# Reading a Nanobody Interface, One Substitution at a Time

The target is a VapC family toxin from a type II toxin-antitoxin system of Candidatus Planktophila dulcis.

Target sequence: MATIVLDTSVLIALLKSGDTHHQSAVKATSVRNEYLISAVTLGEALISAFRINEQSGRRRHQLIAKVVSQIVPIDEEIAIHAAQIRAEKNLSLADALISATSYKKKAQLWSCDRDLVKSHRSAVLI

Starting nanobody, the first baseline, numbered like the target sequentially along the chain shown: QVQLQESGGGLVQAGGSLRLSCAASGSGGFFLLMGWYRQAPGKQREFVAISVIQKTDYAGSVKGRFTISRDNAKNTVYLQMNSLEPEDTAVYYCNVVQDDTDYWGQGTQVTVSA

Predicted structure:
Amino acid sequence: MATIVLDTSVLIALLKSGDTHHQSAVKATSVRNEYLISAVTLGEALISAFRINEQSGRRRHQLIAKVVSQIVPIDEEIAIHAAQIRAEKNLSLADALISATSYKKKAQLWSCDRDLVKSHRSAVLI
Amino acid sequence: QVQLQESGGGLVQAGGSLRLSCAASGSGGFFLLMGWYRQAPGKQREFVAISVIQKTDYAGSVKGRFTISRDNAKNTVYLQMNSLEPEDTAVYYCNVVQDDTDYWGQGTQVTVSA
């Protein structure tokens, strides 16, 4: 059993049946591991559901909470590390925060984004 | 359009067992959540069991007696009900979630006689 951080792309792929990476995400997450997400991933994953209405946003949050073992908050350590990562690499702030979260949790990072995978030391392309 | 068909309900004596099945059709995709709810006469629908990816959870009243399982290749969820009690008498409803949408079956009657 390993500790895995799912980035936003993998979480969305799992949640949306029409996502290009849906089947890969489902297969990868069928293995018994500890699955974590950053709080920034939670926020990103909820935007489209809240755009539908409040109930859809609340429902997706409930589903995500059942999927993952922990939603990791962004603390000062993660924020500072993300700033360092973003200063050195061409990553969005969200991706840098996710990467920093993965390092703090000593977790492998799973992503569908080739650029993030190439930028992160212990990452797997999904 | 997702359609759900429950089966396996019926009449059983207390202490007996039943296995419910729920097959989803009209979709080729994965269902993030598959689960079971039940509604006894005069009561509100209550949670029984869920399966989310590799995790399961149960209502306290059924823990140790009921087991949920799923076959994703067939888009089918099962509920093995052992050590049945008269208080388990209810219409059992299958629930699945795909793309933030809940789908419900028509229900299957389970009756447990003393």

Every structure and every outcome below is computed; no experiment has tested any of these effects.

## 1. Phe30, Asn95 and Asp100

Problem: In CDR1, Phe30 packs on the target's His22 and Val26. In CDR3, Asn95 makes only marginal contact with the target's Arg59, while Asp100 packs on and forms a salt bridge with the target's Arg60. True or false: relative to the baseline, serine in place of Phe30, aspartate in place of Asn95 and serine in place of Asp100 would together favor binding.

Solution: False; the prediction is weaker binding, and the baseline stands. Ser30 hydrogen-bonds to His22, Asp95 gains a salt bridge with Arg59, and Ser100 keeps only a hydrogen bond to Arg60. Perhaps the new polar contacts do not repay the lost aromatic ring and the lost charge at position 100, though the three effects cannot be separated.

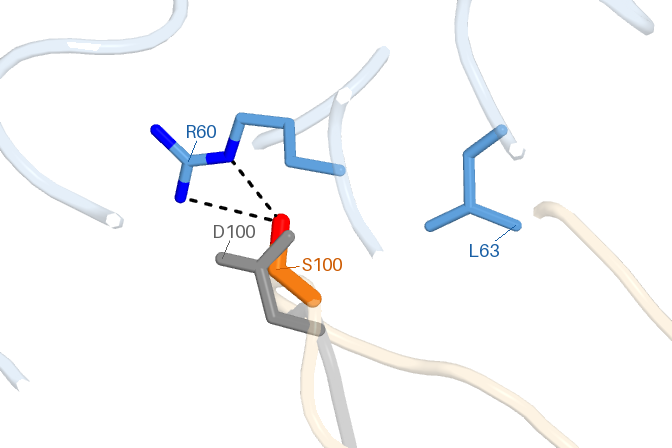
Serine in place of Asp100, with the old side chain gray, the new one orange and the target's Arg60 and Leu63 blue. Dashes in these pictures mark polar contacts in a single prediction; only those that persist from model to model count as bonds in the text.

## 2. Asp99

Problem: Asp99, in CDR3, hydrogen-bonds to the target's Ser17, at both its backbone and its side chain. We introduce leucine in place of Asp99. What happens to binding?

Solution: Predicted binding decreases, and by a wide margin, so Asp99 stays. Leu99 packs on the target's Leu15 and Lys16, and its backbone hydrogen-bonds to Arg59, but both links to Ser17 are gone. The likely reason is that leucine's side chain cannot hydrogen-bond, and greasy contact nearby is a poor substitute.

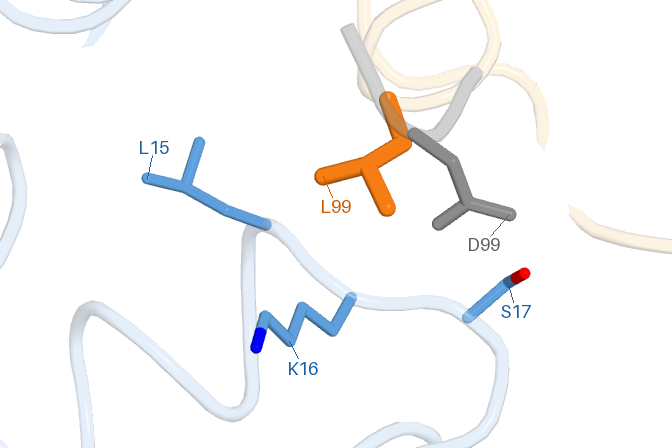
Leucine in place of Asp99, shown with the target's Leu15, Lys16 and Ser17.

## 3. Asp100

Problem: Asp100 packs on the target's Arg60 and pairs with its charge. Glutamate in place of Asp100 keeps the negative charge and adds one carbon of length. Describe the predicted binding consequence.

Solution: Improvement. Glutamate at 100 joins the baseline. Glu100 keeps the salt bridge with Arg60, packs on the target's Leu63, and makes a backbone hydrogen bond to Arg59; Gln98 loses its packing on Ser17. Plausibly, the longer side chain adds greasy contact without giving up its charge.

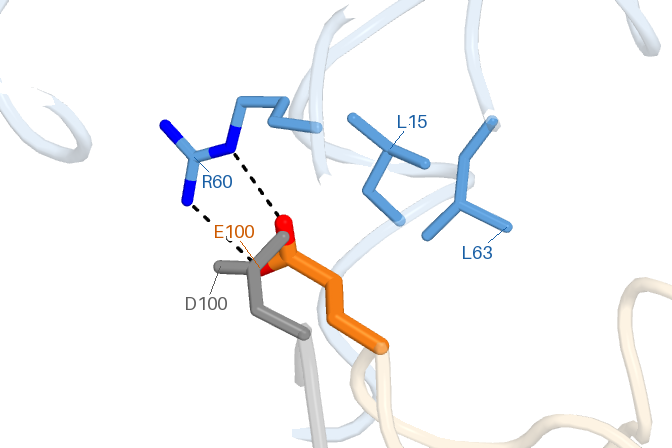
Glutamate in place of Asp100, shown with the target's Leu15, Arg60 and Leu63.

## 4. Ile53 and Gln98

Problem: Ile53, in CDR2, packs on the target's Leu14, Thr29 and Val67. Gln98, in CDR3, has no steady target contact. Do leucine in place of Ile53 and arginine in place of Gln98 weaken binding?

Solution: No, the pair is predicted to strengthen it, and both substitutions enter the baseline. Leu53 now packs on Thr29 and Tyr35, while Arg98 still touches nothing steadily. Elsewhere, Glu100 gains a salt bridge with the target's Lys16, Val52 loses its packing on Lys66, and Gln54 loses a hydrogen bond to the backbone of Ser30. This mixed tally does not explain the gain, nor does it show which substitution brings it.

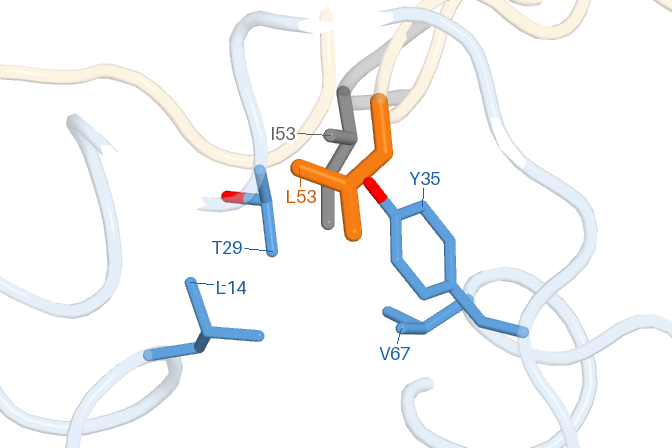
Leucine in place of Ile53, shown with the target's Leu14, Thr29, Tyr35 and Val67.

## 5. Phe30

Problem: In the current baseline, Phe30 packs on the target's Val26. With tyrosine in place of Phe30, would the binder hold the target more firmly?

Solution: No, about as firmly as before, according to the prediction; the baseline keeps Phe30. Tyr30 packs on Val26 just as phenylalanine does, and Leu53 trades Thr29 for Val67. The aromatic ring is probably what counts here, since the added hydroxyl finds no partner on the target.

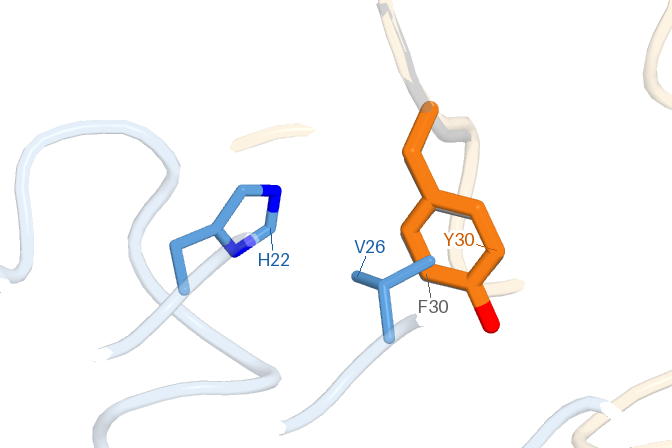
Tyrosine in place of Phe30, shown with the target's His22 and Val26.

## 6. Phe30, Gln54 and Lys55

Problem: Phe30 packs on the target's Val26. In CDR2, Gln54 packs on Ser30 and Arg32, and Lys55 hydrogen-bonds to the backbone of Lys66 and Val68. True or false: relative to the baseline, tyrosine in place of Phe30, alanine in place of Gln54 and arginine in place of Lys55 would favor binding.

Solution: True, as predicted, and all three are carried forward. Tyr30 still packs on Val26, Ala54 packs on Val31 and Arg32, and Arg55 hydrogen-bonds to the backbone of Lys66 and Val67. Glu100 gains packing on Leu15 but loses its salt bridge with Lys16, and Asp102 loses one with Arg59. Tyrosine alone changed little in design 5, so the gain probably comes from Ala54, Arg55 or the combination.

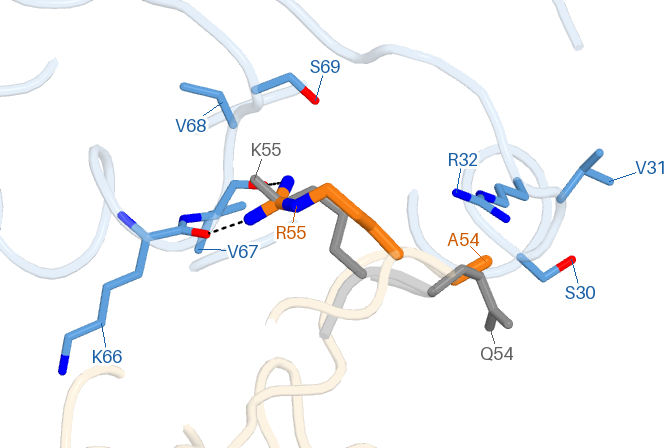
Alanine in place of Gln54 and arginine in place of Lys55, shown with the target's Ser30, Val31, Arg32, Lys66, Val67, Val68 and Ser69.

## 7. Leu33, Ala54 and Glu100

Problem: Leu33, in CDR1, packs on the target's Lys66. Ala54 packs on Val31 and Arg32. Glu100 packs on Leu15 and Leu63 and forms a salt bridge with Arg60. We introduce tryptophan in place of Leu33, valine in place of Ala54 and glutamine in place of Glu100. What happens to binding?

Solution: Predicted binding drops sharply, and the baseline is unchanged. Trp33 packs on Leu63 and Lys66, and Val54 on Ser30 and Arg32 with a backbone hydrogen bond to Arg32. Gln100 packs on and hydrogen-bonds to Arg60, but the salt bridge is gone. Glutamine's lack of charge may be part of the cost, although the other two substitutions could share it.

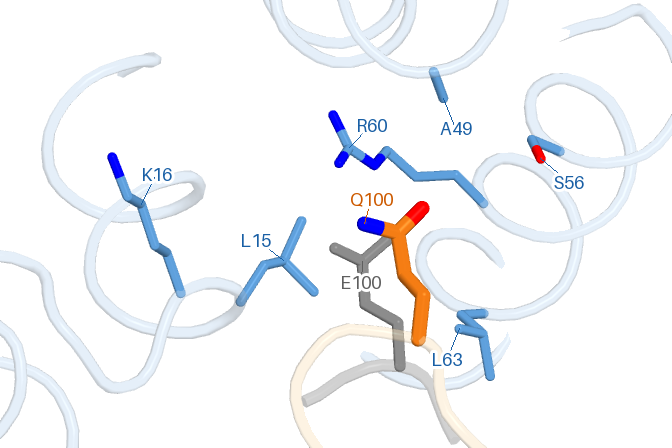
Glutamine in place of Glu100, shown with the target's Leu15, Lys16, Ala49, Ser56, Arg60 and Leu63.

## 8. Leu33, Val52 and Leu53

Problem: Leu33 packs on the target's Lys66, Val52 in CDR2 packs on Val67, and Leu53 packs on Leu14, Tyr35 and Val67. Describe the predicted consequence of lysine in place of Leu33, isoleucine in place of Val52 and arginine in place of Leu53.

Solution: Decline, and a large one; the baseline holds. The model no longer settles on a trustworthy way of docking this design, so there are no new contacts to read. A likely contributor is charge: Lys33 would sit where Leu33 met the positive Lys66, and Arg53 where leucine met mostly greasy residues.

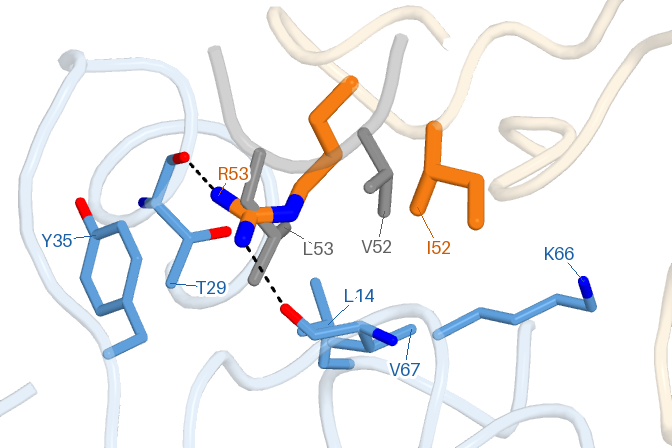
Isoleucine in place of Val52 and arginine in place of Leu53, shown with the target's Leu14, Thr29, Tyr35, Lys66 and Val67.

## 9. Leu33 and Asp102

Problem: Leu33 packs on the target's Lys66; Asp102, in CDR3, has no steady target contact. Do tyrosine in place of Leu33 and valine in place of Asp102 weaken binding?

Solution: Yes, the prediction says they do, and the baseline remains. Yet Tyr33 still packs on Lys66, Val102 is as idle as Asp102 was, and Tyr30 even gains packing on His22. The contacts do not explain the decline.

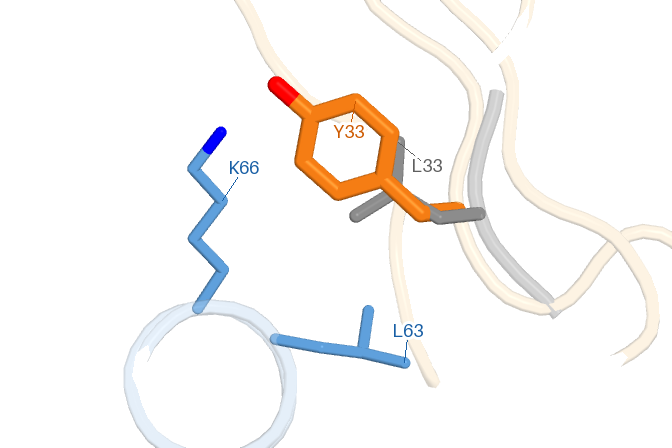
Tyrosine in place of Leu33, shown with the target's Leu63 and Lys66.

## 10. Tyr30 and Asp99

Problem: Tyr30 packs on the target's Val26, and Asp99 hydrogen-bonds to Ser17 at its backbone and side chain. With lysine in place of Tyr30 and methionine in place of Asp99, would the binder hold the target more firmly?

Solution: No, far less firmly by prediction, so neither is kept. Lys30 has no steady contact, and Met99 only grazes Leu15 and Ser17. As with leucine in design 2, a greasy side chain at 99 cannot replace aspartate's hydrogen bonds, which probably accounts for part of the loss.

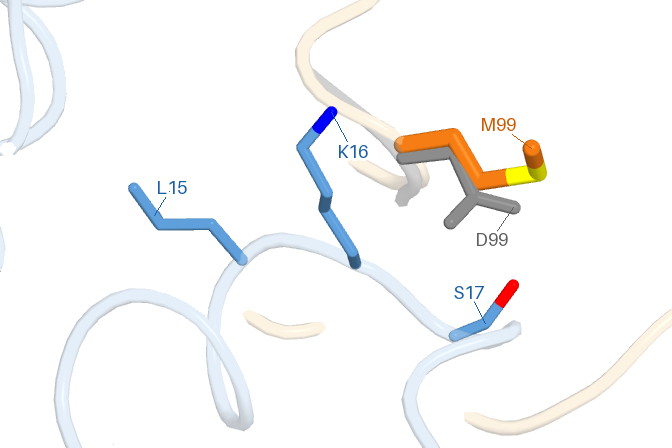
Methionine in place of Asp99, shown with the target's Leu15, Lys16 and Ser17.

## 11. Leu33, Leu53 and Arg55

Problem: Leu33 packs on the target's Lys66; Leu53 packs on Leu14, Tyr35 and Val67; Arg55 hydrogen-bonds to the backbone of Lys66 and Val67. True or false: relative to the baseline, valine in place of Leu33, threonine in place of Leu53 and valine in place of Arg55 would favor binding.

Solution: False; they are predicted to disfavor it, and the baseline stays put. Val33 has only slight contact with Leu63 and Lys66, Thr53 packs on Thr29 alone, and Val55 does little more than graze Arg32 and Asn33. Smaller side chains and the loss of Arg55's hydrogen bonds are the probable causes, in unknown proportion.

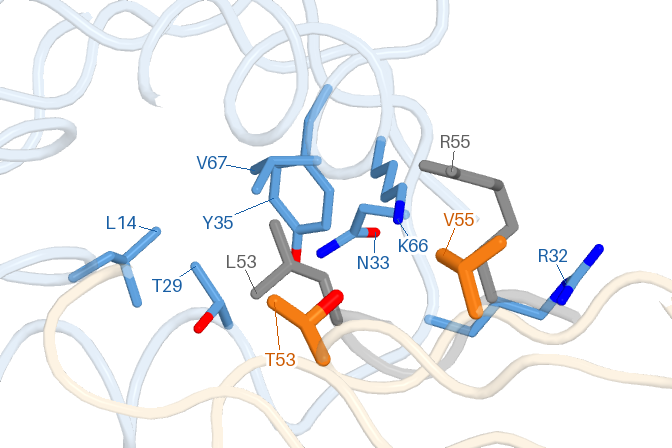
Threonine in place of Leu53 and valine in place of Arg55, shown with the target's Leu14, Thr29, Arg32, Asn33, Tyr35, Lys66 and Val67.

## 12. Glu100

Problem: Glu100 packs on the target's Leu15 and Leu63 and forms a salt bridge with Arg60. We introduce aspartate in place of Glu100. What happens to binding?

Solution: Predicted binding stays about where it was, and the baseline keeps glutamate. Asp100 retains the salt bridge but loses both packing contacts. Charge seems to matter more than length here, even though the longer side chain was favored in design 3, in a different surrounding sequence.

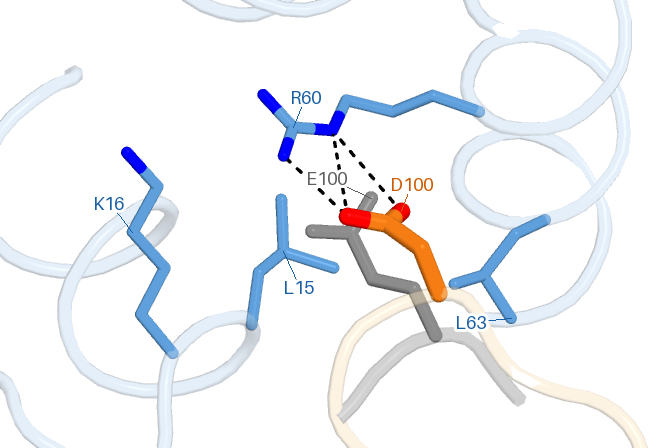
Aspartate in place of Glu100, shown with the target's Leu15, Lys16, Arg60 and Leu63.

## 13. Leu53 and Glu100

Problem: Leu53 packs on the target's Leu14, Tyr35 and Val67; Glu100 packs on Leu15 and Leu63 and pairs with Arg60. Describe the predicted consequence of aspartate in place of Leu53 and leucine in place of Glu100.

Solution: Decline, again a large one, leaving the baseline as it was. No reliable docked arrangement emerges, so the new contacts cannot be read. The pair puts a charge where grease was and grease where a charge was, a likely reason for the loss.

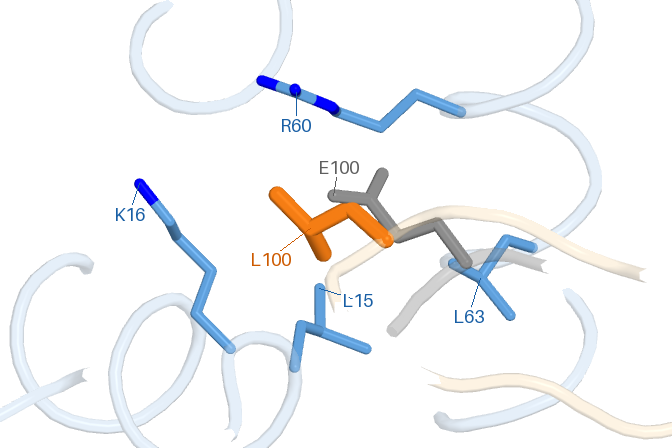
Leucine in place of Glu100, shown with the target's Leu15, Lys16, Arg60 and Leu63.

## 14. Leu32

Problem: Leu32, in CDR1, packs on the target's Val67. Does lysine in place of Leu32 weaken binding?

Solution: Yes, it is predicted to, and Leu32 stays. Lys32 has no steady contact. Nearby, Phe31 gains packing on Leu14, but Tyr30 leaves Val26 for Ser17, and Leu53 loses Leu14. A charged side chain is presumably a poor match for greasy Val67.

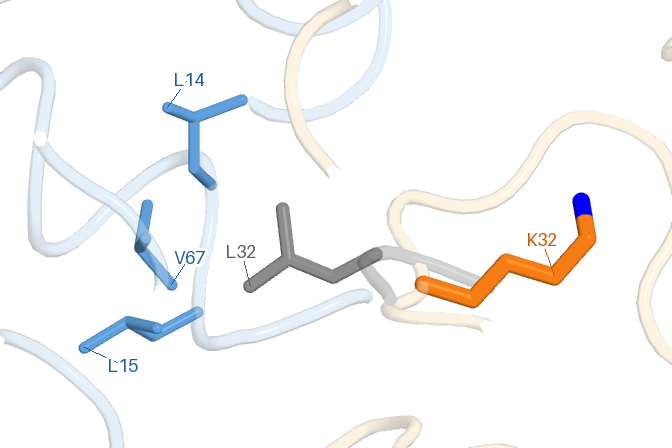
Lysine in place of Leu32, shown with the target's Leu14, Leu15 and Val67.

## 15. Val52

Problem: Val52 packs on the target's Val67. With isoleucine in place of Val52, would the binder hold the target more firmly?

Solution: No, less firmly, the prediction says; valine remains in the baseline. Ile52 packs on both Lys66 and Val67, and Asp102 gains a salt bridge with Arg59, but Leu33 loses its packing on Lys66. The extra carbon may crowd its neighbor, though the contacts alone do not settle it.

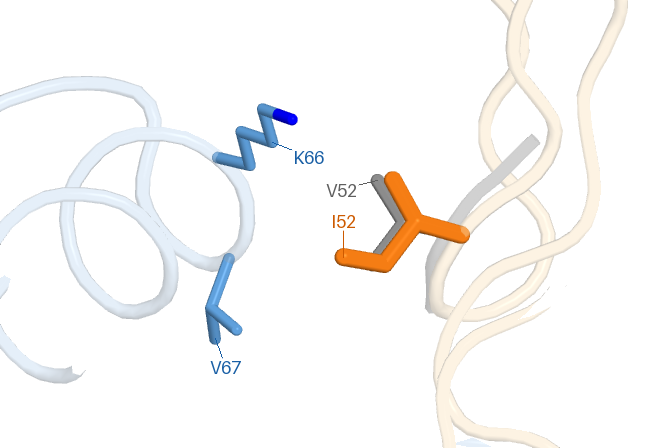
Isoleucine in place of Val52, shown with the target's Lys66 and Val67.

## 16. Leu53

Problem: Leu53 packs on the target's Leu14, Tyr35 and Val67. True or false: relative to the baseline, isoleucine in place of Leu53 would favor binding.

Solution: False; predicted binding is weaker, and leucine is retained. Ile53 packs only on Tyr35, Arg55 loses its hydrogen bond to the backbone of Val67, and Glu100 loses Leu15. The two side chains are equally greasy, so the difference probably lies in their shape.

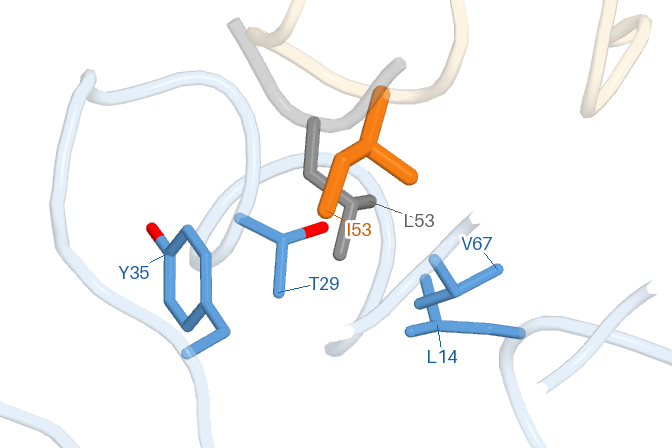
Isoleucine in place of Leu53, shown with the target's Leu14, Thr29, Tyr35 and Val67.

## 17. Leu32 and Arg55

Problem: Leu32 packs on the target's Val67, and Arg55 hydrogen-bonds to the backbone of Lys66 and Val67. We introduce isoleucine in place of Leu32 and phenylalanine in place of Arg55. What happens to binding?

Solution: Predicted binding falls steeply, and neither substitution is kept. Ile32 packs on Leu14 and Val67, but Phe55 merely brushes Ser69. Phenylalanine's side chain cannot make Arg55's hydrogen bonds, a likely cause, though isoleucine's share is unknown.

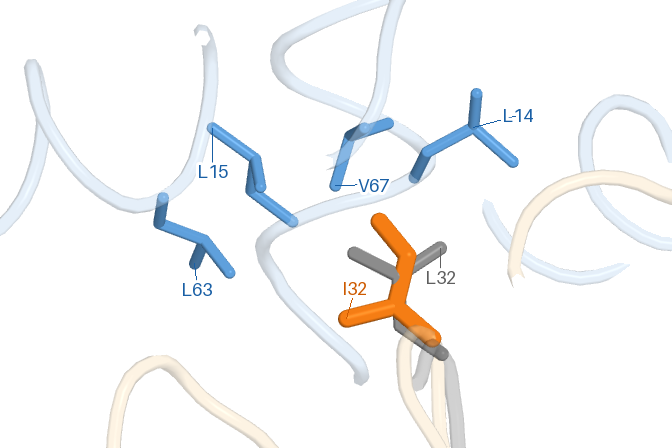
Isoleucine in place of Leu32, shown with the target's Leu14, Leu15, Leu63 and Val67.

## The best design

The best design is the baseline set in design 6, predicted to bind far better than the starting nanobody. It carries Tyr30, Leu53, Ala54, Arg55, Arg98 and Glu100.

Final sequence: QVQLQESGGGLVQAGGSLRLSCAASGSGGYFLLMGWYRQAPGKQREFVAISVLARTDYAGSVKGRFTISRDNAKNTVYLQMNSLEPEDTAVYYCNVVRDETDYWGQGTQVTVSA

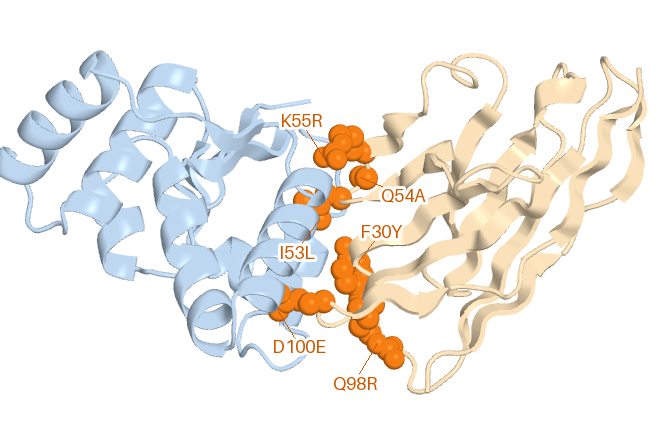
The whole final complex, with the target pale blue, the binder pale orange and the side chains that differ from the start shown as orange spheres.

## What this target wants from a binder

The predictions favor a greasy CDR1 and CDR2 surface framed by a few well-placed polar groups. At position 53, leucine suits the patch formed by the target's Leu14, Tyr35 and Val67; isoleucine alone is predicted to be worse, and designs with threonine, arginine or aspartate there also fall. Leucine at 32 and valine at 52 are each favored over the single replacements tried, lysine and isoleucine. Leucine at 33 is the safest choice, but its replacements were never tested alone. An aromatic ring at 30 looks sufficient, whether phenylalanine or tyrosine.

Among the polar positions, aspartate at 99 is the clearest need: its hydrogen bonds to Ser17 are not replaced by leucine, and methionine fares no better in a paired design. Position 100 favors a negative charge facing Arg60, with glutamate at least as good as aspartate. Position 55 favors a side chain that can hydrogen-bond to the target's backbone near Lys66 and Val67; arginine serves, and the designs that lose it decline. Alanine at 54 belongs to the best combination, but its own share is unproven, as is that of arginine at 98.

What to avoid, on these predictions, is positive charge in the greasy patch or beside Lys66, and greasy side chains where Ser17 and Arg60 call for polar partners. A longer contact list is no guarantee either, since several designs gain contacts and are still predicted to bind less well.